Interviewer: The target is a YbaB/EbfC DNA-binding family protein from Gordonia: MTAQKKQPVPVVGDDGLTTVSSRTGSISVTCTAAGLPVKMTIAAASARRKPESLAREILALCRLAGTAAGVRTRGDLGGQGLDDDTLGLLGLPSRRDLVAAEAAADAFSGRGRR

The starting minibinder is: DTFDALLAEFLRGEGNLTPSAEQLRQAGEAYKARLRRKGSSEDESPETRRSARVLVAVLEAYEEVMREHAAQ

This is the structural model for those sequences.
């Protein structure tokens, strides 16, 4: 049985929406396939955080969710036959962009910051 | 207004605040309208003021994301 919490990992629901949660689960962001946020969940305990730190983490989670949604779209279109040059012209993010977004969001988790 | 409604939910402390995108947008508009009219601070509890600042941070983060998408 796998026991534990992972870094923020995008999850795609049956409705095609992408959700990313902070490591503690205190914040989550759900976005469309186009990367637009449609809702957030913010634990009441977040009211004790510094506003600036909370804002930066929310931004990082939104960007991660949007990047993950875009990478999924890139994969879907590539599977339909579009080549990498065309996908790049459409402005779709790559796996490198996803790794960077994950690292940015992870900087607020697991570093001992509140 | 929507800002006051979200703030009241936040102050109740009941688990999670789960605003929709429409609620976030409306709350941001209400907050900005309030700023344009205010010449003085209101007398609110310290807890209310602190929670309001956190809610504003949430709204400003949401707006920044929306600006980024509009610029694409």
């Amino acid at each position: 049985m796998t026991a534990q919490k992972k870094q923020p990992v995008p999850v795609v629901g049956d409705d095609g929406l992408t959700t990313v949660s902070s490591r503690t689960g205190s914040i989550s962001v759900t976005c469309t396939a186009a990367g637009l946020p449609v809702k957030m969940t913010i634990a009441a305990a977040s009211a004790r955080r510094k506003p600036e730190s909370l804002a930066r983490e929310i931004l990082a989670l939104c960007r991660l969710a949007g990047t993950a949604a875009g990478v999924r779209t890139r994969g879907d279109l590539g599977g339909q036959g579009l080549d990498d040059d065309t996908l790049g012209l459409l402005g779709l993010p790559s796996r490198r962009d996803l790794v960077a977004a994950e690292a940015a969001a992870d900087a607020f988790s697991g570093r001992g910051r509140r | 207004d929507t800002f006051d409604a979200l703030l009241a939910e936040f102050l109740r402390g009941e688990g999670n605040l789960t605003p929709s995108a429409e609620q976030l947008r409306q709350a941001g508009e209400a907050y900005k309208a309030r700023l344009r009219r205010k010449g003085s601070s209101e007398d609110e509890s310290p807890e209310t003021r602190r929670s309001a600042r956190v809610l504003v941070a949430v709204l400003e983060a949401y707006e920044e994301v929306m600006r980024e998408h509009a610029a694409q």

Designer: All structures and effects on binding here are computed predictions, not measurements.

Interviewer: Round one changes the binder with P19L in its strand and R50Q in helix 3. What happens?

Designer: The pair outperforms the start in silico and becomes the parent, the design later changes build on. Arg50 only grazes the target, whereas Gln50 hydrogen-bonds to the backbone of target Ala47 and Arg49. Leu19 keeps proline's backbone bond to target Met40 and may suit a strand better. Either change could be responsible.

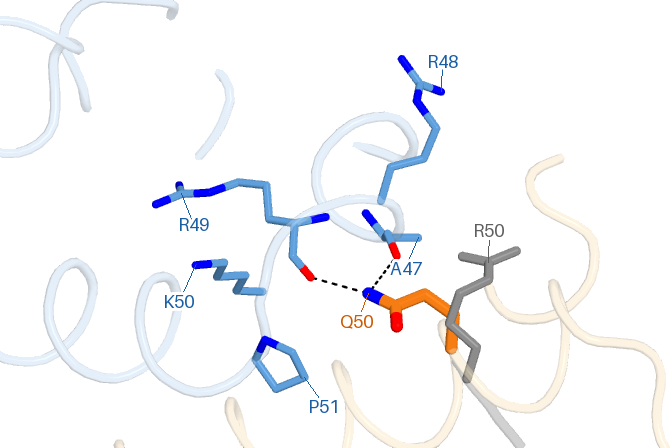
R50Q near target Ala47 and Arg49, with the old side chain gray, the new one orange and target residues blue. These views use one predicted model apiece and draw its polar contacts as dashes; a bond that most other predictions lack is treated as absent in the text.

Interviewer: What about N16K in the strand and V54N in helix 3?

Designer: That underperforms the parent. Lys16 spreads over target Thr41 to Ala43 but loses asparagine's bond to target Ala44. Asn54 adds backbone bonds to target Ala47 and Arg49, while binder Gln50 loses its Ala47 bond, so the two amides may compete.

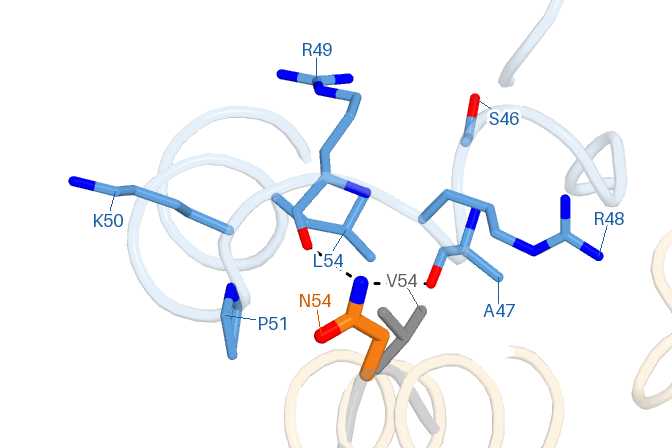
V54N beside target Ala47, Arg49, Pro51 and Leu54.

Interviewer: And L19V, with M66W in helix 3?

Designer: It underperforms by a wide margin. Val19 keeps the backbone bond. Trp66 retains methionine's contact with target Leu36 and adds Pro37, but binder Leu24 loses target Met40. Perhaps the large ring disturbs the packing nearby.

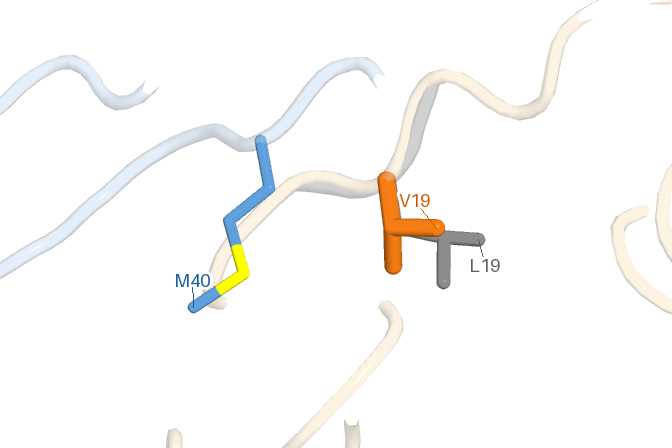
L19V beside target Met40.

Interviewer: How do V54L and A57L, both in helix 3, fare?

Designer: They underperform badly. Val54 rests against target Ala47 and Leu54, and Ala57 against target Pro51, but neither leucine holds a steady contact. Binder Gln50 also loses its bonds, suggesting that this face has little room for extra bulk.

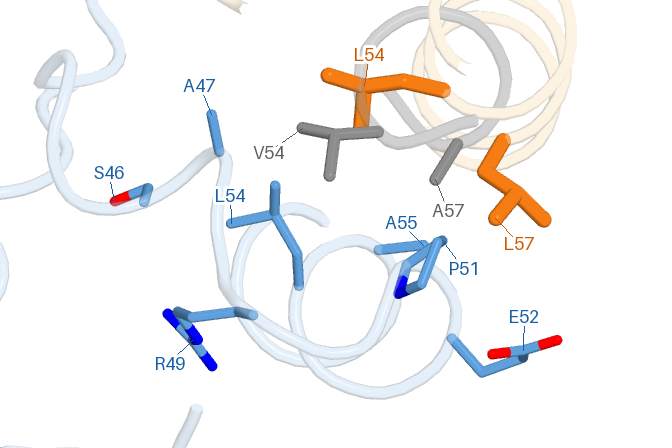
V54L and A57L near target Ala47, Pro51 and Leu54.

Interviewer: Round five brings F10L in helix 1 and S51A in helix 3.

Designer: This one outperforms the parent, and both changes carry forward. Leu10 keeps only target Ala47 of phenylalanine's partners, and Ala51 gives up serine's faint contact there. Binder Gly15 regains a backbone bond to target Ala44, but other contacts go, leaving the gain largely unexplained.

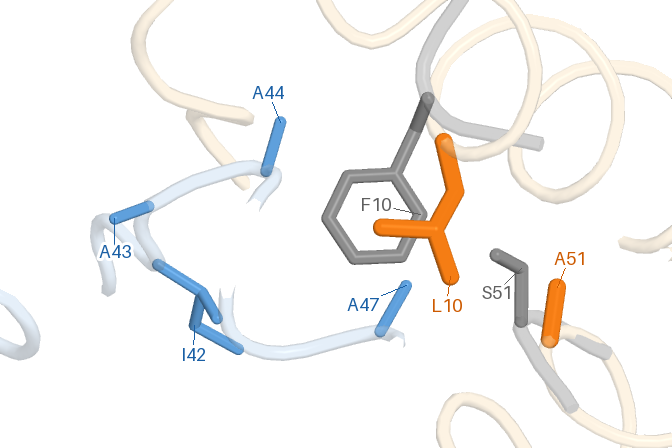
F10L and S51A near target Ile42, Ala44 and Ala47.

Interviewer: What comes of N16Y with M66F?

Designer: The variant underperforms in silico. Asn16 lies against target Thr41; tyrosine also reaches target Ser26, Ile42 and Ala43 and bonds to the Gly25 backbone. Phe66, like methionine, meets target Leu36. These contacts don't account for the drop.

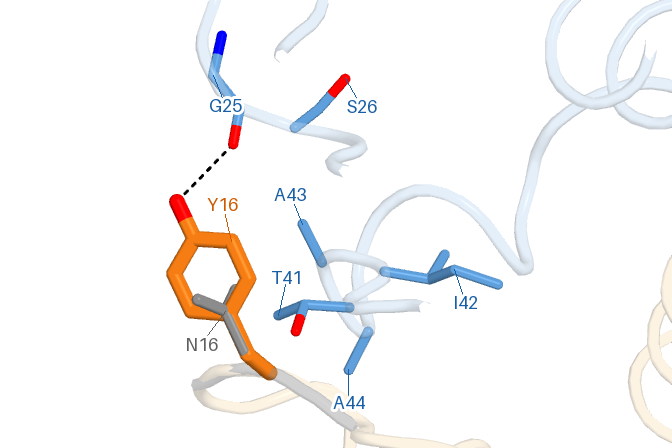
N16Y among target Gly25, Ser26 and Thr41 to Ala44.

Interviewer: And N16I, with E68Y in helix 3?

Designer: Together they underperform. Ile16 adds target Ala43 to its Thr41 contact, but Tyr68 loses glutamate's salt bridge to target Arg63 and finds no steady partner. The missing charge pair is a plausible cause.

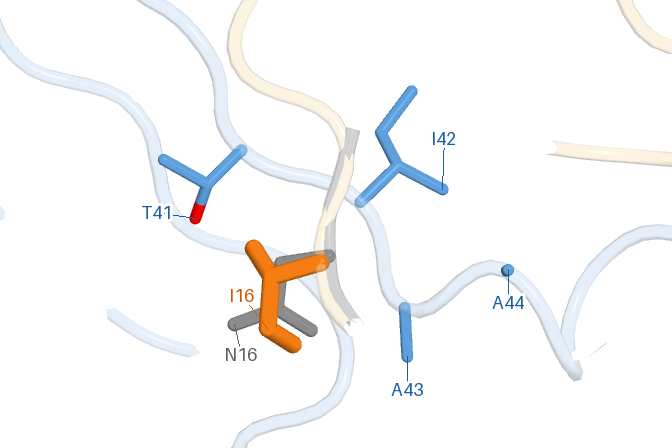
N16I beside target Thr41 and Ala43.

Interviewer: What do Q50Y and A57V do?

Designer: The parent outperforms them. Tyr50 leans on target Ala47, Arg48 and Pro51 and keeps the Arg49 bond, but loses the one to Ala47. Val57 adds target Ala55 to Pro51. The extra packing may not repay the lost hydrogen bond.

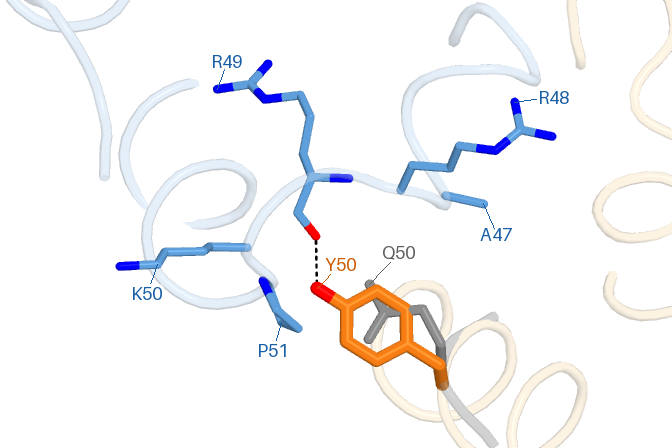
Q50Y alongside target Ala47 to Pro51.

Interviewer: Round nine pairs L24A in helix 2 with A57Q.

Designer: It underperforms heavily. Ala24 no longer reaches target Met40, while Gln57 still meets target Pro51. Uncovering the hydrophobic methionine could be costly, as could fitting a long polar side chain into alanine's place.

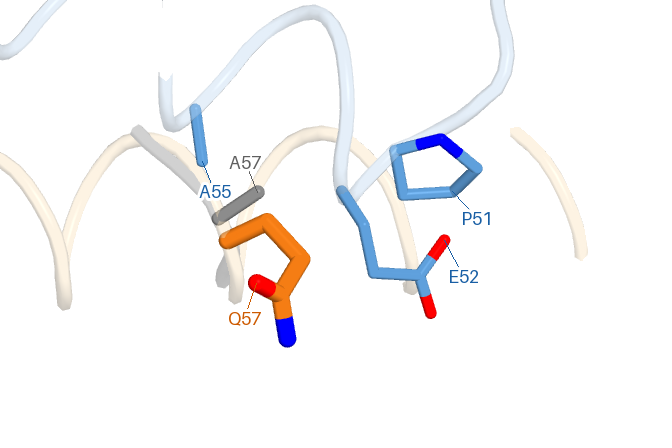
A57Q near target Pro51, Glu52 and Ala55.

Interviewer: What about Q50R, with A70G near the end of helix 3?

Designer: That underperforms in silico. Arg50 merely brushes target Ala47, forfeiting glutamine's backbone bonds. Position 70 has no steady contact either way, although glycine could loosen the helix, so arginine may not be solely responsible.

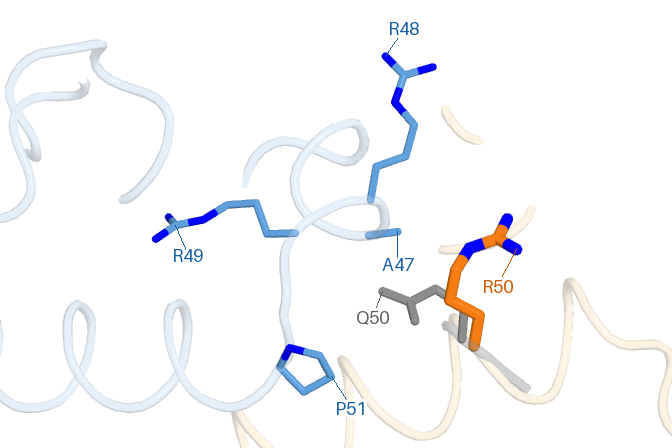
Q50R near target Ala47 and Arg49.

Interviewer: And R53F with H69F, both in helix 3?

Designer: They roughly match the parent, which stays. Phe53 sits on target Pro51 as arginine does. Phe69 loses histidine's bond to the target Gly35 backbone but extends its packing to target Ala34, possibly an even trade.

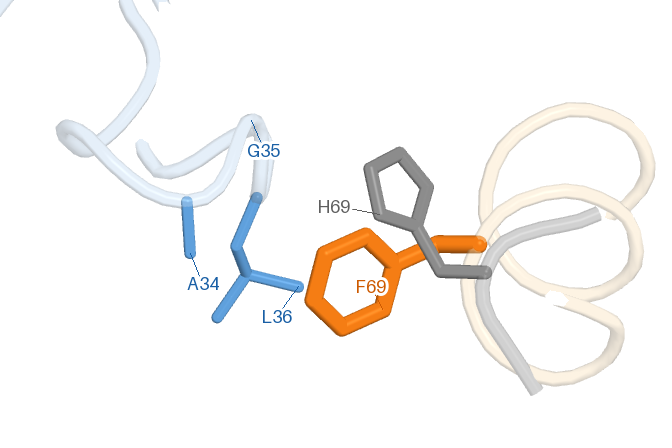
H69F beside target Ala34, Gly35 and Leu36.

Interviewer: How does L24F with A57E turn out?

Designer: It underperforms. Both positions keep their target partners, Met40 and Pro51 respectively, but binder Tyr62 loses Met40. Glu57 also lands close to target Glu52, where the like charges probably repel.

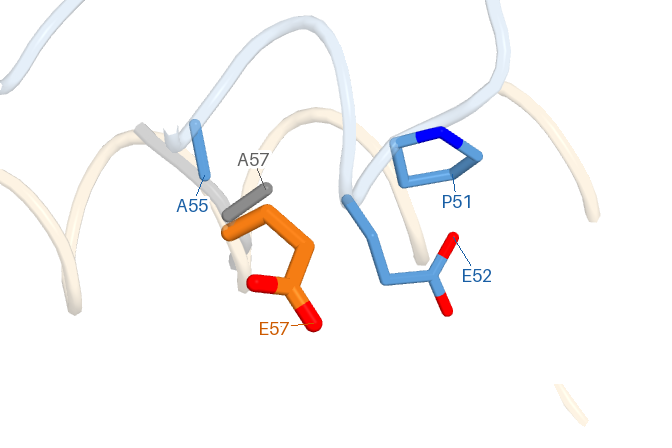
A57E near target Pro51, Glu52 and Ala55.

Interviewer: Round thirteen has V54I and V58R in helix 3.

Designer: The variant underperforms severely, and its placement on the target is too uncertain to read contacts from. In the parent, Val54 meets target Ala47, and Val58 meets target Ile42 and Ile58. Charged arginine probably suits that greasy patch poorly, though added bulk at 54 may also hurt.

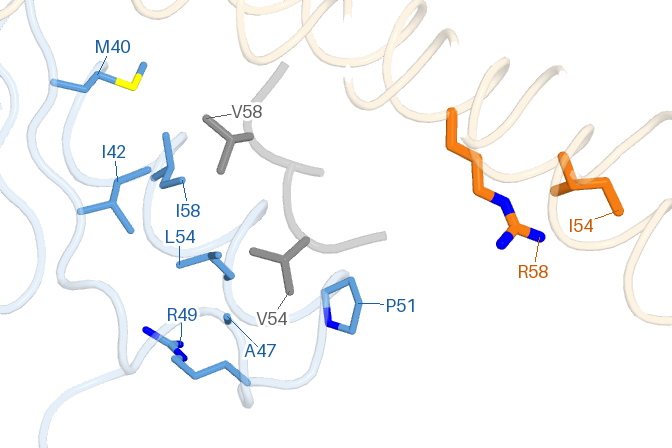
V58R and V54I laid onto the parent's pose, near target Ile42, Ala47, Leu54 and Ile58.

Interviewer: What about V58I and V65A, along the same helix?

Designer: They outperform the parent in silico, and both are kept. Binder Ile58 retains target Ile42 and Ile58 and adds target Leu54, apparently filling the hydrophobic patch better. Ala65 keeps target Cys62 but releases Pro37, which binder Met66 picks up. The credit can't be divided.

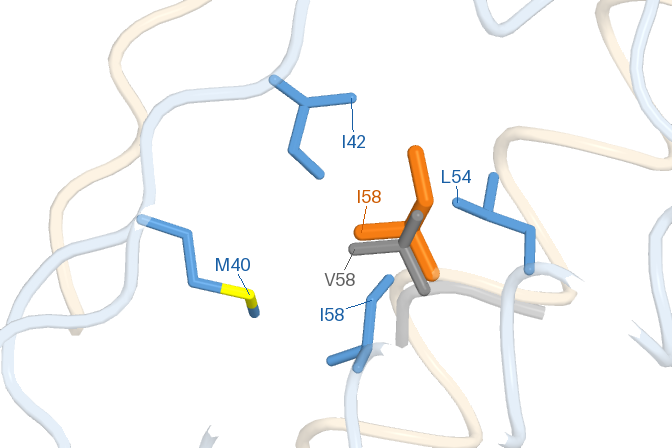
V58I among target Met40, Ile42, Leu54 and Ile58.

Interviewer: And L24E with H69F?

Designer: That underperforms greatly, with no reliable docking predicted. The parent's Leu24 covers target Met40, and its His69 engages target Ala34 to Leu36. Since H69F is tolerated in round eleven, suspicion falls on placing a charge against the methionine.

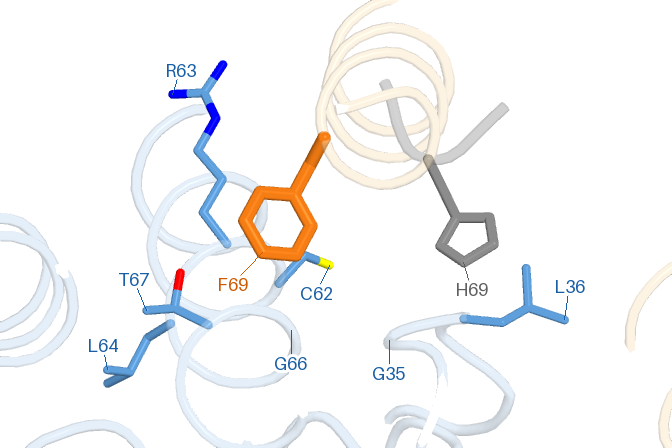
H69F laid onto the parent's pose, near target Gly35, Leu36 and Cys62.

Interviewer: What happens with E14L in the loop and T18M in the strand?

Designer: The parent far outperforms this variant, whose position is uncertain. Beforehand, Glu14 only skims target Ala44 and Thr18 rests on target Lys39. Such modest contacts don't explain the loss; the changes might disturb the loop and strand themselves.

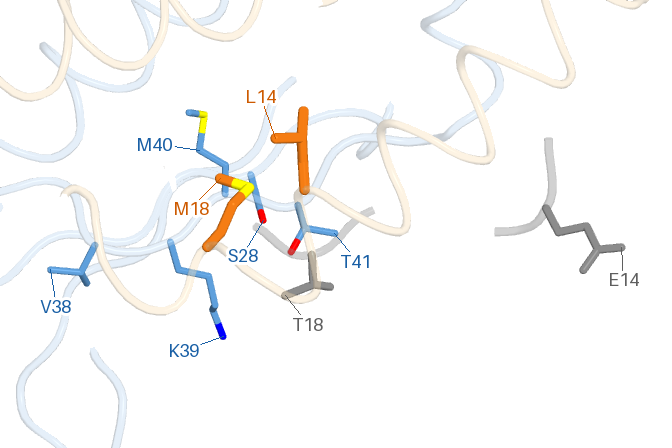
T18M and E14L laid onto the parent's pose, with target Val38 to Thr41.

Interviewer: How about L10F with L19M?

Designer: They come out about level with the parent and aren't kept. Phe10 meets target Ala44 and Ala47 just as leucine does, and Met19 preserves the bond to target Met40, which runs through the backbone.

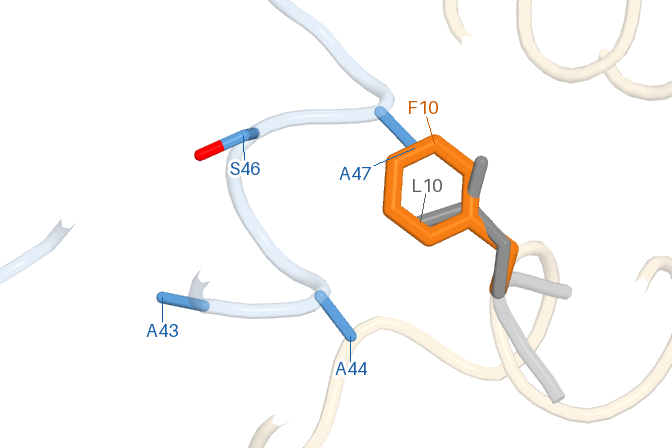
L10F beside target Ala44 and Ala47.

Interviewer: And E14V with E68D?

Designer: The pair underperforms sharply in silico. Val14 has no steady contact, and Asp68 scarcely reaches target Arg63, suggesting that the salt bridge needs glutamate's length. Binder Ile58, Met66 and His69 also shed contacts. Losing Glu14 may matter too, since both rounds that replace it fall far behind.

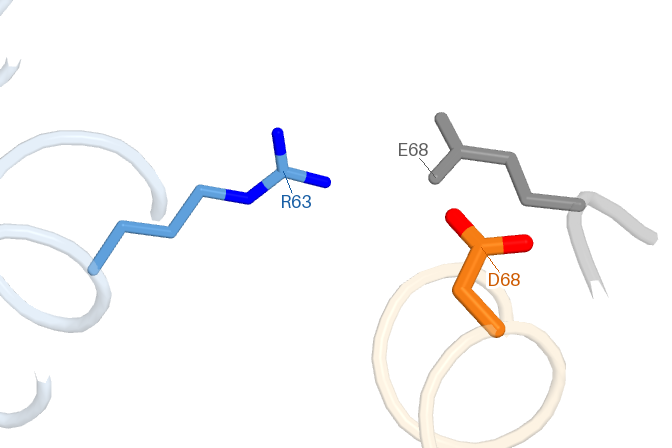
E68D near target Arg63, with the old binder laid onto the new pose.

Interviewer: Which design is best overall?

Designer: The one from round fourteen, which far outperforms the start in silico and has a confidently predicted interface. It carries F10L, P19L, R50Q, S51A, V58I and V65A: DTFDALLAELLRGEGNLTLSAEQLRQAGEAYKARLRRKGSSEDESPETRQAARVLVAILEAYEEAMREHAAQ

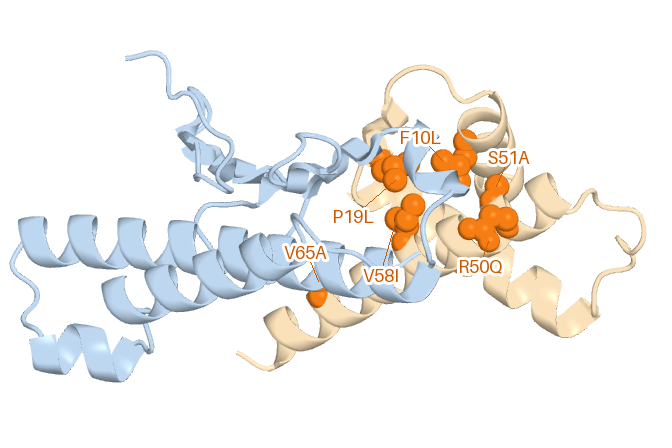
The final complex, target pale blue and binder pale orange, with side chains that differ from the start as orange spheres.

Interviewer: What does this target want from a binder?

Designer: The predictions favor backbone pairing from binder positions 15, 17, 19 and 21 to target Ala44, Ile42, Met40 and Val38. Beside it they favor hydrophobic packing, with binder Leu24 and Tyr62 on target Met40, binder Ile58 among target Ile42, Leu54 and Ile58, and binder Met66 on target Leu36 and Pro37.

Helix 3 does best with compact Val54 and Ala57 facing target Ala47 and Pro51, and a polar anchor toward each end: Gln50 bonding to the target's backbone and Glu68 reaching target Arg63. Binder positions 10 and 69 seem more forgiving.

Because changes come in pairs, individual preferences are inferences. Still, the predictions disfavor charge at binder positions 24 and 58, bulk at 54 and 57, an acid near target Glu52, aromatics at 66, and replacing Glu14, Asn16 or Glu68. Extra contacts alone don't ensure better predicted binding.